# Tuning an antibody interface against a bacterial transposase

The target was an IS3/IS911 family transposase from Enterobacterales, possibly a single domain of it. The starting antibody Fv was modeled against a site of helices and adjoining loops, rich in lysine, arginine and aromatic residues.

Target sequence: MGTPRFTPEFKEEAVRQITERGYSVTEVSERLGVSAHSLYKWLRAIKPDNSEQYARDLLEAKTEILKLRAQLKHTEGERDILKQAETGTRVEEVCRKMGISEATFYIYGLPPFCKY

Starting Fv: VH: QVQLVQSGAEVKKPGSSVKVSCKASGYTFTNSDISWVRQAPGQGLEYLGIIFLFNGEPNYNEKFKGRVTITADKSTSTAYMELSSLRSEDTAVYYCARVGYDIEIGAIDIDVWGQGTMVTVSS VL: DVVMTQSPLSLPVTLGQPASISCRSSQSLVDDDGNIDLYWFQQRPGQSPRRLIYKASNRFSGVPDRFSGSGSGTDFTLKISRVEAEDVGVYYCMQDVNSSYTFGQGTKLEIK

Predicted complex (target, then binder):
């Protein structure tokens, strides 16, 4: 779809003229050719809590990714240990006795089900 | 967790005034605006006005100019709407709502509404 | 100011069938930023309104994908691909292109 006429950075600067430099909404509206209605809308977004919340959300998402990667690495390590426990023949035999596939054994580490 | 809690129902006589409160909790009160919308029984939504909490200034629907007053008390995180010279056609549920702006999507976001306050005007 | 006109005002529909609601504005809803300032709201019986669509065609977070919006200029449509029992309520279009919001009259969706 069409690109918005104003970038977030432009909107942020327009708002800073009001919040930081003390110009009125009317003055900024006249200088930029942007309606007062739009400037009042943008003022709702540029407050520190909204910007700080976005940064916190991004950090939380990055942190969760690192946690999931660490969990994946740990799970892969557990899988590798199970494979190394002299289990070539034993793994095949365990799966047969329990009715699970080797793929199920390695993916889930679940002895009860070879058919999934 | 974000809530807008409104004052209780009111029964008023024609010619009198009503003042409805809207107490905000769970967020920083001044980071969003508060708008007021009413709904007469069996009818649609009608915008009354908004208070811009950045500077405390209101803006009103022209239909209600002269009769509606919207204010806020930052120390109690409470917005108020007062409607004067009441008529029977002002019988409605009055809602407050939080109005934000999502700069990434380029749109306003009216995400939290009060529970509504029934105002009945009868003679 | 900007007049928003919805049709139909009453929309009985069979469960699982599609529903379509029209909204027309008396003037362009394109704002300074080039965005179409057209929104859709849902109001279930006995509840406060709930946001559905922004910028004519975009769903807010948490809105099921059976809801879709379209339109340009002054003519807009809300569609529900398969109506569910929880979709019963009144649907409003709203504009925010200038100093006052205005709502359409509402479309009451009922299950036949």
């Amino acid at each position: 779809m069409g690109t918005p006429r104003f970038t977030p950075e432009f909107k942020e600067e327009a708002v800073r003229q009001i919040t930081e430099r003390g110009y009125s909404v009317t003055e900024v509206s006249e200088r930029l050719g942007v309606s007062a209605h739009s400037l009042y809308k943008w003022l709702r977004a540029i407050k520190p809590d909204n910007s700080e919340q976005y940064a916190r959300d991004l950090l939380e998402a990055k942190t969760e990714i690192l946690k999931l990667r660490a969990q994946l690495k740990h799970t892969e390590g557990e899988r590798d240990i199970l494979k190394q426990a002299e289990t070539g023949t034993r793994v095949e035999e365990v799966c047969r006795k329990m009715g699970i596939s080797e793929a199920t054994f390695y993916i889930y580490g679940l002895p009860p089900f070879c058919k999934y | 967790q974000v809530q807008l809690v409104q004052s209780g129902a009111e029964v008023k006589k024609p010619g009198s005034s009503v003042k409805v409160s809207c107490k905000a909790s769970g967020y920083t009160f001044t980071n969003s605006d508060i708008s007021w919308v009413r709904q007469a029984p069996g009818q649609g939504l009608e915008y009354l006005g908004i208070i811009f909490l950045f500077n405390g200034e209101p803006n009103y629907n022209e239909k209600f100019k002269g009769r509606v007053t919207i204010t806020a008390d930052k120390s109690t995180s409470t917005a108020y709407m007062e409607l004067s010279s009441l008529r029977s056609e002002d019988t409605a549920v009055y809602y407050c709502a939080r109005v934000g702006y999502d700069i990434e999507i380029g749109a306003i976001d009216i995400d939290v509404w009060g529970q509504g306050t029934m105002v009945t005007v009868s003679s | 100011d900007v007049v928003m006109t919805q049709s139909p005002l009453s929309l009985p529909v069979t469960l699982g069938q599609p529903a379509s609601i029209s909204c027309r504005s008396s003037q362009s809803l394109v704002d300074d930023d080039g965005n179409i300032d057209l929104y859709w709201f849902q109001q279930r019986p006995g509840q406060s309104p709930r946001r559905l669509i922004y910028k004519a065609s975009n769903r807010f977070s948490g809105v099921p994908d059976r809801f879709s919006g379209s339109g340009s200029g002054t003519d807009f449509t809300l569609k529900i691909s398969r109506v569910e029992a929880e979709d019963v309520g009144v649907y409003y279009c709203m504009q925010d292109v200038n100093s006052s919001y205005t709502f359409g009259q509402g479309t009451k969706l009922e299950i036949k």

The structures were computed rather than measured, so read every effect on binding as a prediction. Residues are numbered sequentially along each chain, not by an antibody scheme. Each round changed the parent, meaning the best design up to that point.

## Round 1

Heavy-chain D33N, Y101F and I108W were tried together. Asp33 had formed a salt bridge with target Arg44, and Ile108 had rested against target Lys41. Tyr101 had hydrogen-bonded to target Lys11 and contacted target Lys41, Trp42, Arg44 and Ala45.

The predicted effect was strongly negative, and no reliable pose emerged. Neutralizing Asp33 or crowding the site with tryptophan may have been responsible.

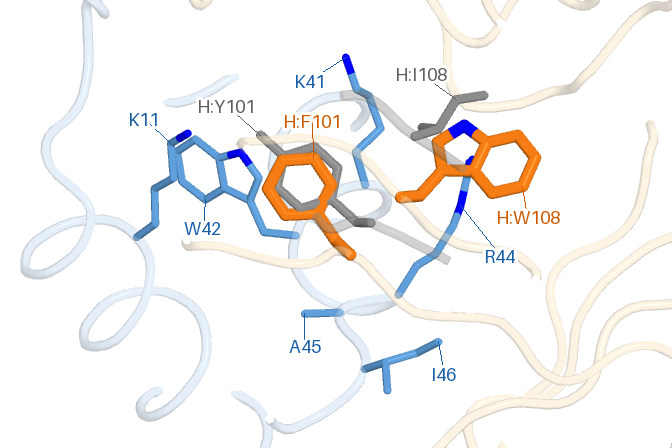
Heavy-chain Y101F and I108W, with old side chains gray, new ones orange, and target residues including Lys11, Lys41 and Arg44 blue. These views use one predicted model apiece and draw its polar contacts as dashes; only those that persist from model to model count as bonds in the text.

## Round 2

Heavy-chain F54L and V99W came with light-chain S99N. Heavy-chain Phe54 had covered target Ile18, Thr19 and Leu43, heavy-chain Val99 had met target Arg44, and light-chain Ser99 had grazed target His37.

The set was predicted to weaken binding. The variant could not be placed confidently, so contacts offered no explanation.

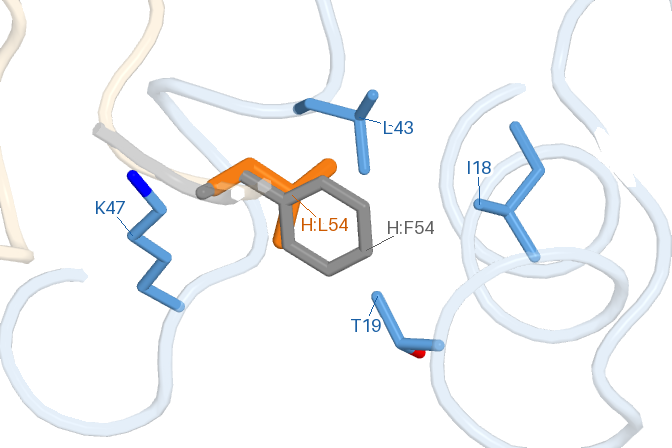
Heavy-chain F54L, overlaid on the parent's pose, near target Ile18, Thr19 and Leu43.

## Round 3

Heavy-chain N31S and I108T shortened two side chains. Asn31 had touched target Lys47 and hydrogen-bonded to target Asp49, while Ile108 had leaned on target Lys41.

The predicted effect was positive, and this variant became the parent. Ser31 only brushed target Arg44, and Thr108 target Lys41, but light-chain Asp96 gained a backbone hydrogen bond to that lysine. Smaller residues may have let their neighbors settle more favorably.

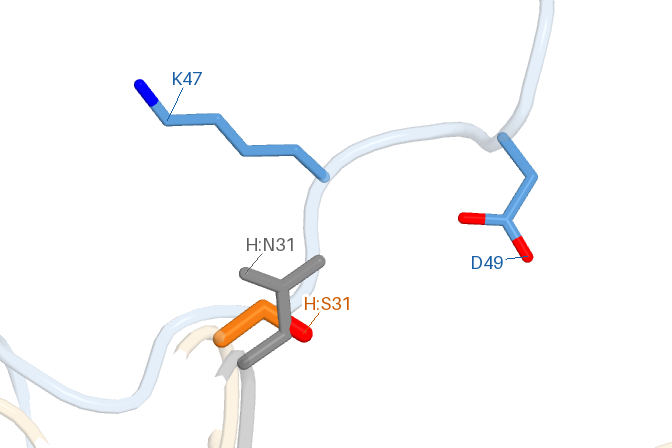
Heavy-chain N31S beside target Lys47 and Asp49.

## Round 4

Heavy-chain S31G accompanied light-chain D33A and S99Y. Both serines had made only glancing contacts. Light-chain Asp33 had hydrogen-bonded to the backbone of target Arg5 and Phe6 and paired with target Lys11.

Binding was predicted to weaken. Ala33 kept only its packing against target Phe6, while Tyr99 reached target Ala36 and Tyr40. The added packing probably could not replace the aspartate's polar network.

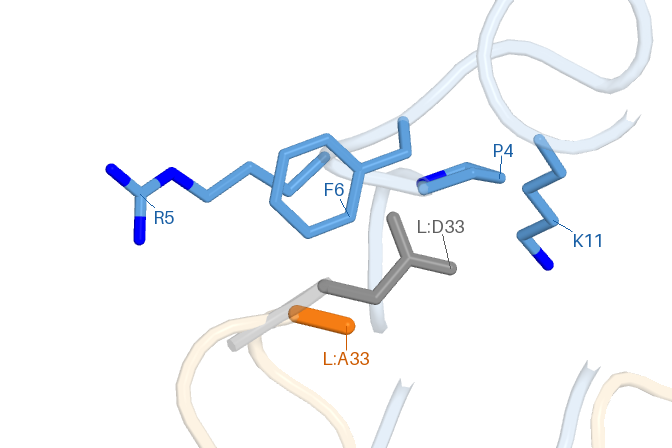
Light-chain D33A with target Pro4, Arg5, Phe6 and Lys11.

## Round 5

Heavy-chain Y101E was paired with light-chain D37Q. Tyr101 had contacted target Lys11, Lys41 and Trp42, and Asp37 had formed a salt bridge with target Lys41.

The pair had a negative predicted effect. In a shifted pose, Glu101 formed a salt bridge with target Lys41, which Gln37 hardly reached. The new ion pair perhaps only replaced the old one, leaving the tyrosine's loss uncompensated.

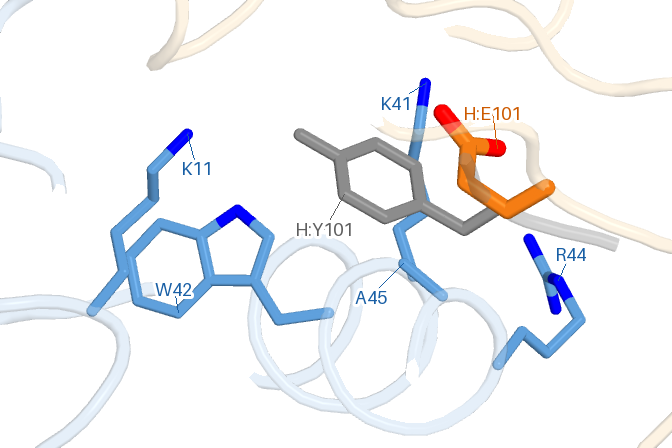
Heavy-chain Y101E among target Lys11, Lys41, Trp42 and Arg44.

## Round 6

Heavy-chain F52R and Y101F joined light-chain N98A. Phe52 had lain against target Tyr40, Tyr101 had hydrogen-bonded to target Lys11, and Asn98 had made a backbone hydrogen bond to target His37.

Predicted binding was essentially unchanged, and the parent stayed. Arg52 and Ala98 preserved their predecessors' contacts. Phe101 lost the bond to target Lys11 but gained a backbone bond with target Arg44, possibly an even trade.

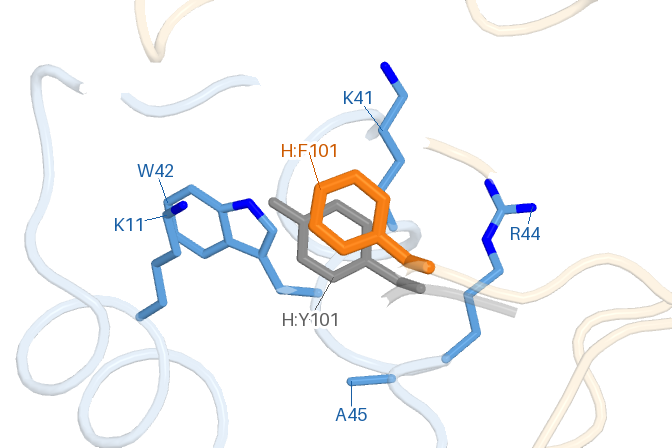
Heavy-chain Y101F with target Lys11, Trp42 and Arg44.

## Round 7

Heavy-chain Y101E returned with heavy-chain G106Y. Gly106 had skimmed target Lys11, the hydrogen-bond partner of Tyr101.

These substitutions were predicted to weaken binding. The pose moved, and Tyr106 packed against target Lys11 as heavy-chain Ile103 lost that contact. Glu101 touched target Lys41, Arg44 and Ala45 without a salt bridge, suggesting a poorly compensated charge.

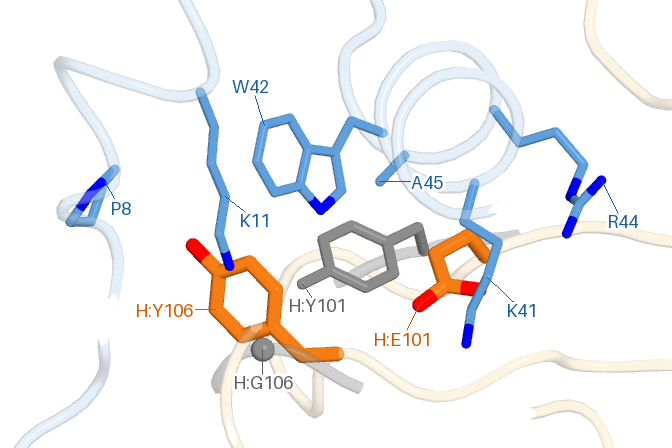
Heavy-chain Y101E and G106Y near target Lys11, Lys41 and Arg44.

## Round 8

Heavy-chain F52Y added a hydroxyl to the ring against target Tyr40, and heavy-chain G100R replaced a glycine that had scarcely touched target Arg44.

The pair was predicted to strengthen binding and was carried forward. Tyr52 kept its contact, while Arg100 and heavy-chain Asp102 both gained packing against target Ile46. That extra buried surface plausibly helped, though neither substitution was tested alone.

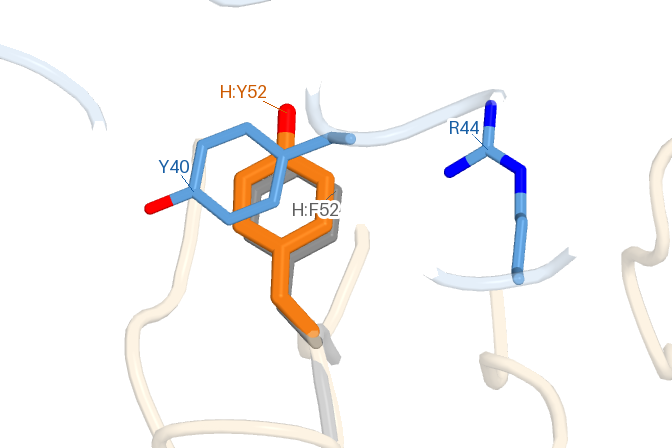
Heavy-chain F52Y beside target Tyr40 and Arg44.

## Round 9

Heavy-chain N55D was combined with light-chain S100P and Y101I. Asn55 had hydrogen-bonded to target Tyr40. Light-chain Ser100 had lacked a steady partner, and light-chain Tyr101 had grazed target Arg44.

The predicted effect was negative. Asp55 kept the hydrogen bond and added packing, Pro100 found no partner, and Ile101 brushed target His37. The pose shifted, drawing heavy-chain Tyr101 off target Lys41 and Trp42, which may explain the loss.

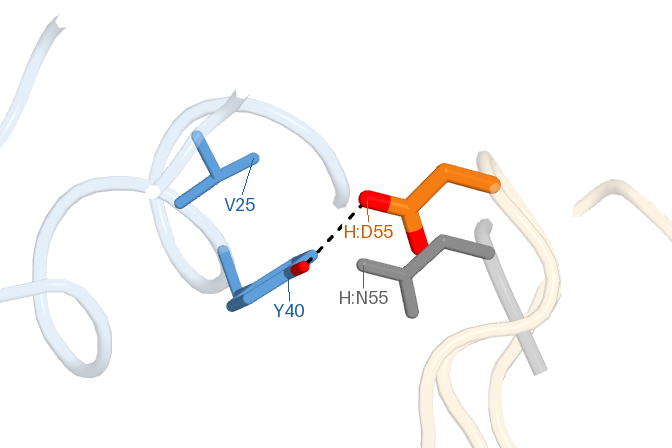
Heavy-chain N55D with target Val25 and Tyr40.

## Round 10

Heavy-chain N55D and light-chain Y101I were repeated without the proline, again replacing neighbors of target Tyr40 and Arg44.

Weaker binding was again predicted. Asp55 held target Tyr40, but Ile101 had no lasting contact, and the heavy-chain CDR3 loop lost packing against target Lys11, Trp42 and Ile46. The light-chain tyrosine may have supported that loop indirectly.

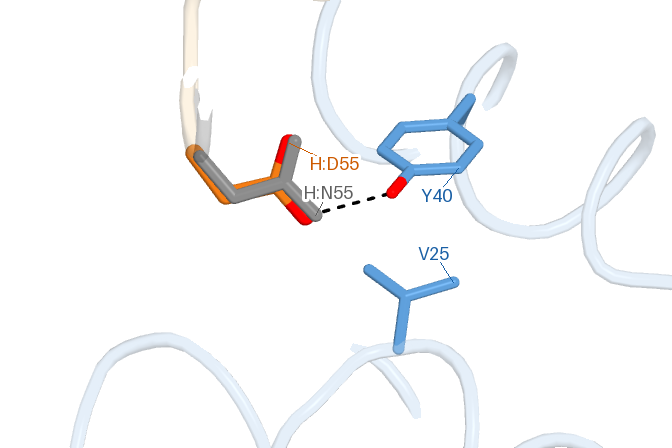
Heavy-chain N55D near target Val25 and Tyr40, with the parent overlaid on the new pose.

## Round 11

Heavy-chain N55D, R100F and Y101E came next. Asn55 had bonded to target Tyr40, and Arg100 had touched target Ile46. Tyr101 had packed against target Lys41, Trp42 and Arg44, with backbone bonds to target Arg44 and Ile46.

A positive predicted effect made this the new parent. Asp55 held target Tyr40 as the pose shifted. Glu101 formed a salt bridge with target Arg44 and a backbone bond to target Lys47. Phe100 lay against target Arg56, while heavy-chain Asp102 paired with that arginine and hydrogen-bonded to target Gln53. Y101E and N55D had both appeared in weaker variants, so their value probably depended on the accompanying substitutions.

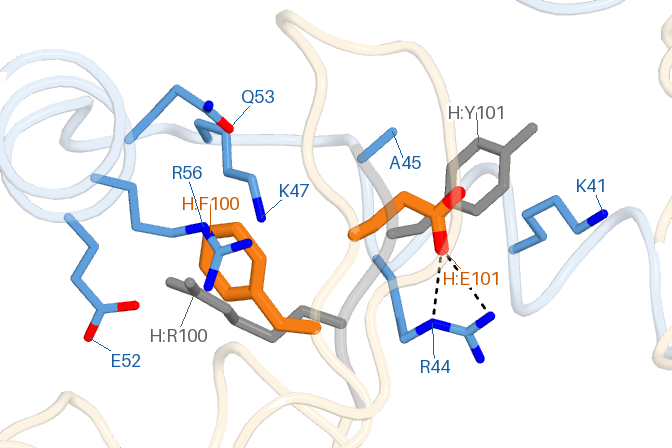
Heavy-chain Y101E and R100F near target Arg44, Lys47 and Arg56, with the parent overlaid on the new pose.

## Round 12

Heavy-chain Y52R and E101F were tested with light-chain D96N. Tyr52 had contacted target Tyr40, Glu101 had paired with target Arg44, and Asp96 had hydrogen-bonded to target His37.

Binding was predicted to weaken sharply, with no dependable pose. Removing two acids and adding an arginine probably suited this basic surface poorly.

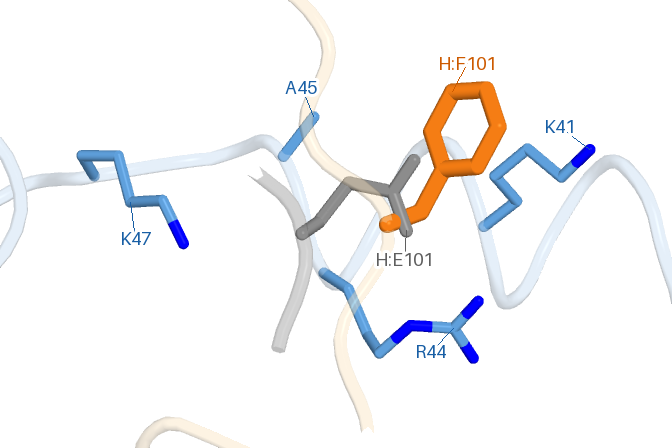
Heavy-chain E101F, overlaid on the parent's pose, near target Lys41, Arg44 and Lys47.

## Round 13

Heavy-chain D33K and D55A and light-chain D32Y replaced three aspartates. The first two had engaged target Arg44 and Tyr40, respectively. Asp32 had paired with target Arg5 and contacted target Phe6 and Ser38.

The predicted effect was large and negative. The pose was unresolved, but a lysine facing target Arg44 would likely turn attraction into repulsion.

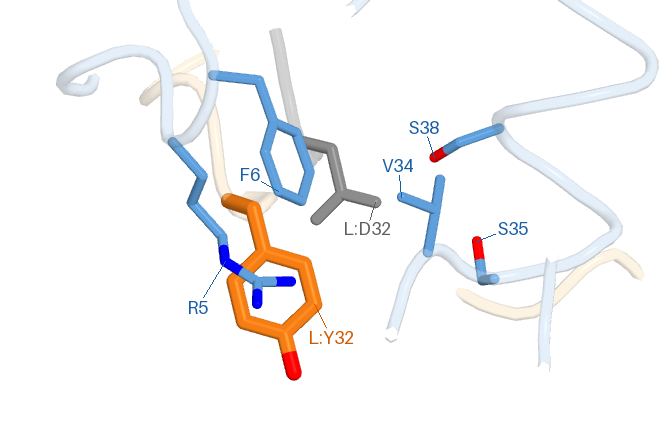
Light-chain D32Y, overlaid on the parent's pose, near target Arg5, Phe6 and Ser38.

## Round 14

Heavy-chain E101F and D102N changed the salt-bridge partners of target Arg44 and Arg56, respectively.

Together they were predicted to weaken binding. In an altered pose, Phe101 packed against target Arg44 and Ala45, while Asn102 made no stable contact. Losing both ion pairs was the likely cost.

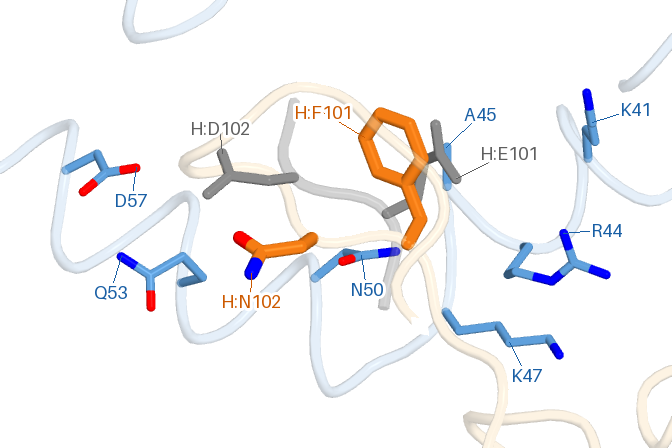
Heavy-chain E101F and D102N with target Arg44, Ala45 and Gln53.

## Round 15

Heavy-chain E101F and E104D accompanied light-chain D96N. Glu101 had paired with target Arg44, Glu104 had sat against the like-charged target Asp57, and Asp96 had bonded to target His37.

Much weaker binding was predicted. The pose moved, leaving Phe101 on target Lys41 and Ala45, Asp104 without a steady partner, and Asn96 still on target His37. Reduced engagement of target Arg44 may have outweighed any relief from repulsion.

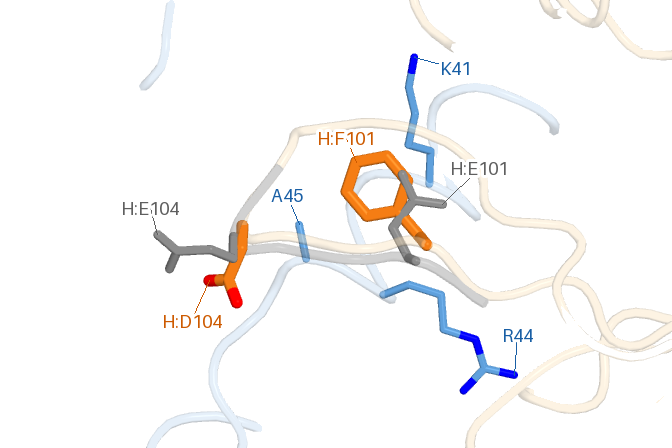
Heavy-chain E101F and E104D with target Lys41, Arg44 and Ala45, the parent overlaid on the new pose.

## Round 16

Heavy-chain F54Y was paired with heavy-chain E101F. Phe54 had covered target Ile18, Thr19 and Leu43, and Glu101 had bridged to target Arg44.

The predicted effect was strongly negative. Tyr54 kept the same partners, and Phe101 made backbone bonds with target Arg44 and Ile46. However, the pose shifted, separating heavy-chain Phe100 from target Arg56 and heavy-chain Asp102 from target Gln53. Glutamate may have held the loop in place, although a cost from the new hydroxyl could not be excluded.

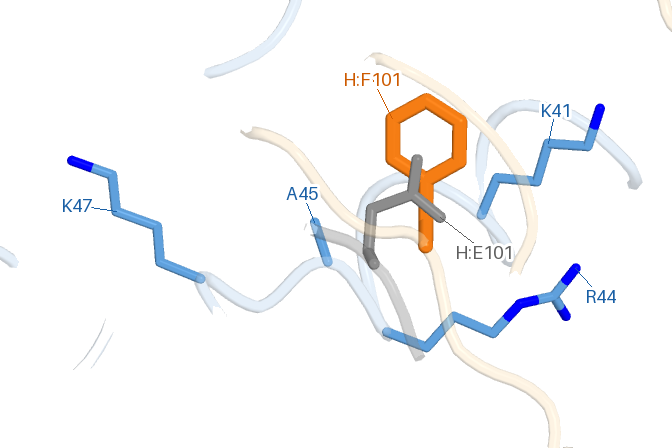
Heavy-chain E101F among target Lys41, Arg44, Ala45 and Lys47.

## Round 17

Heavy-chain S31V came with light-chain N98Q. Ser31 had hydrogen-bonded to target Glu52, and Asn98 had made a backbone bond to target His37.

The predicted effect was neutral, so the parent was retained. Val31 packed against target Pro48, perhaps offsetting the lost hydrogen bond. Gln98 kept the backbone bond, as alanine had earlier.

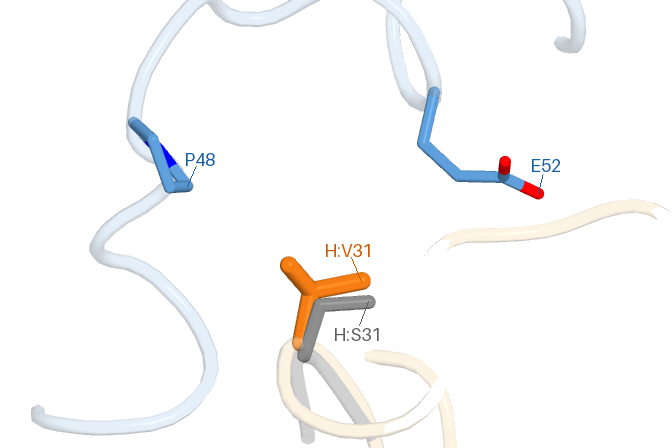
Heavy-chain S31V beside target Pro48 and Glu52.

## The final design and what the target favored

The best design came from round 11: VH: QVQLVQSGAEVKKPGSSVKVSCKASGYTFTSSDISWVRQAPGQGLEYLGIIYLFDGEPNYNEKFKGRVTITADKSTSTAYMELSSLRSEDTAVYYCARVFEDIEIGATDIDVWGQGTMVTVSS VL: DVVMTQSPLSLPVTLGQPASISCRSSQSLVDDDGNIDLYWFQQRPGQSPRRLIYKASNRFSGVPDRFSGSGSGTDFTLKISRVEAEDVGVYYCMQDVNSSYTFGQGTKLEIK

It carried heavy-chain N31S, F52Y, N55D, G100F, Y101E and I108T, with the light chain unchanged. Together these substitutions were predicted to strengthen binding greatly over the start, with moderate confidence in the modeled interface.

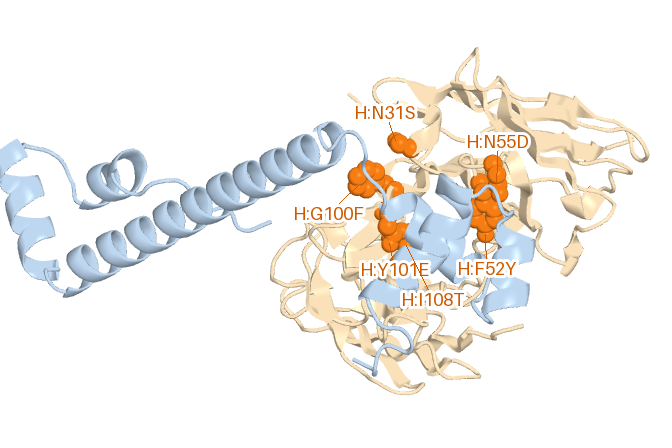
The final complex, with the target pale blue, the binder pale orange, and substituted side chains as orange spheres.

The predictions favored acidic side chains facing the target's basic ones. Heavy-chain Asp33 and Glu101 met target Arg44, and heavy-chain Asp102, Asp109 and Asp111 surrounded target Arg56. Light-chain Asp31 and Asp37 paired with target Lys41, while light-chain Asp32 and Asp33 engaged target Arg5 and Lys11.

Aromatic rings supplied packing: heavy-chain Tyr52 against target Tyr40, heavy-chain Phe54 on target Ile18, Thr19 and Leu43, and heavy-chain Phe100 against target Arg56. Modest side chains suited heavy-chain positions 31 and 108, and light-chain position 98 tolerated variety, probably because it bonded through backbone.

The predictions disfavored sets that stripped out interface acids, especially those replacing heavy-chain Glu101 with phenylalanine once its loop had reached target Arg56. They also disfavored sets replacing light-chain Tyr101 with isoleucine, despite its minimal target contact. Since substitutions always came in groups, these preferences applied to combinations more securely than to single residues.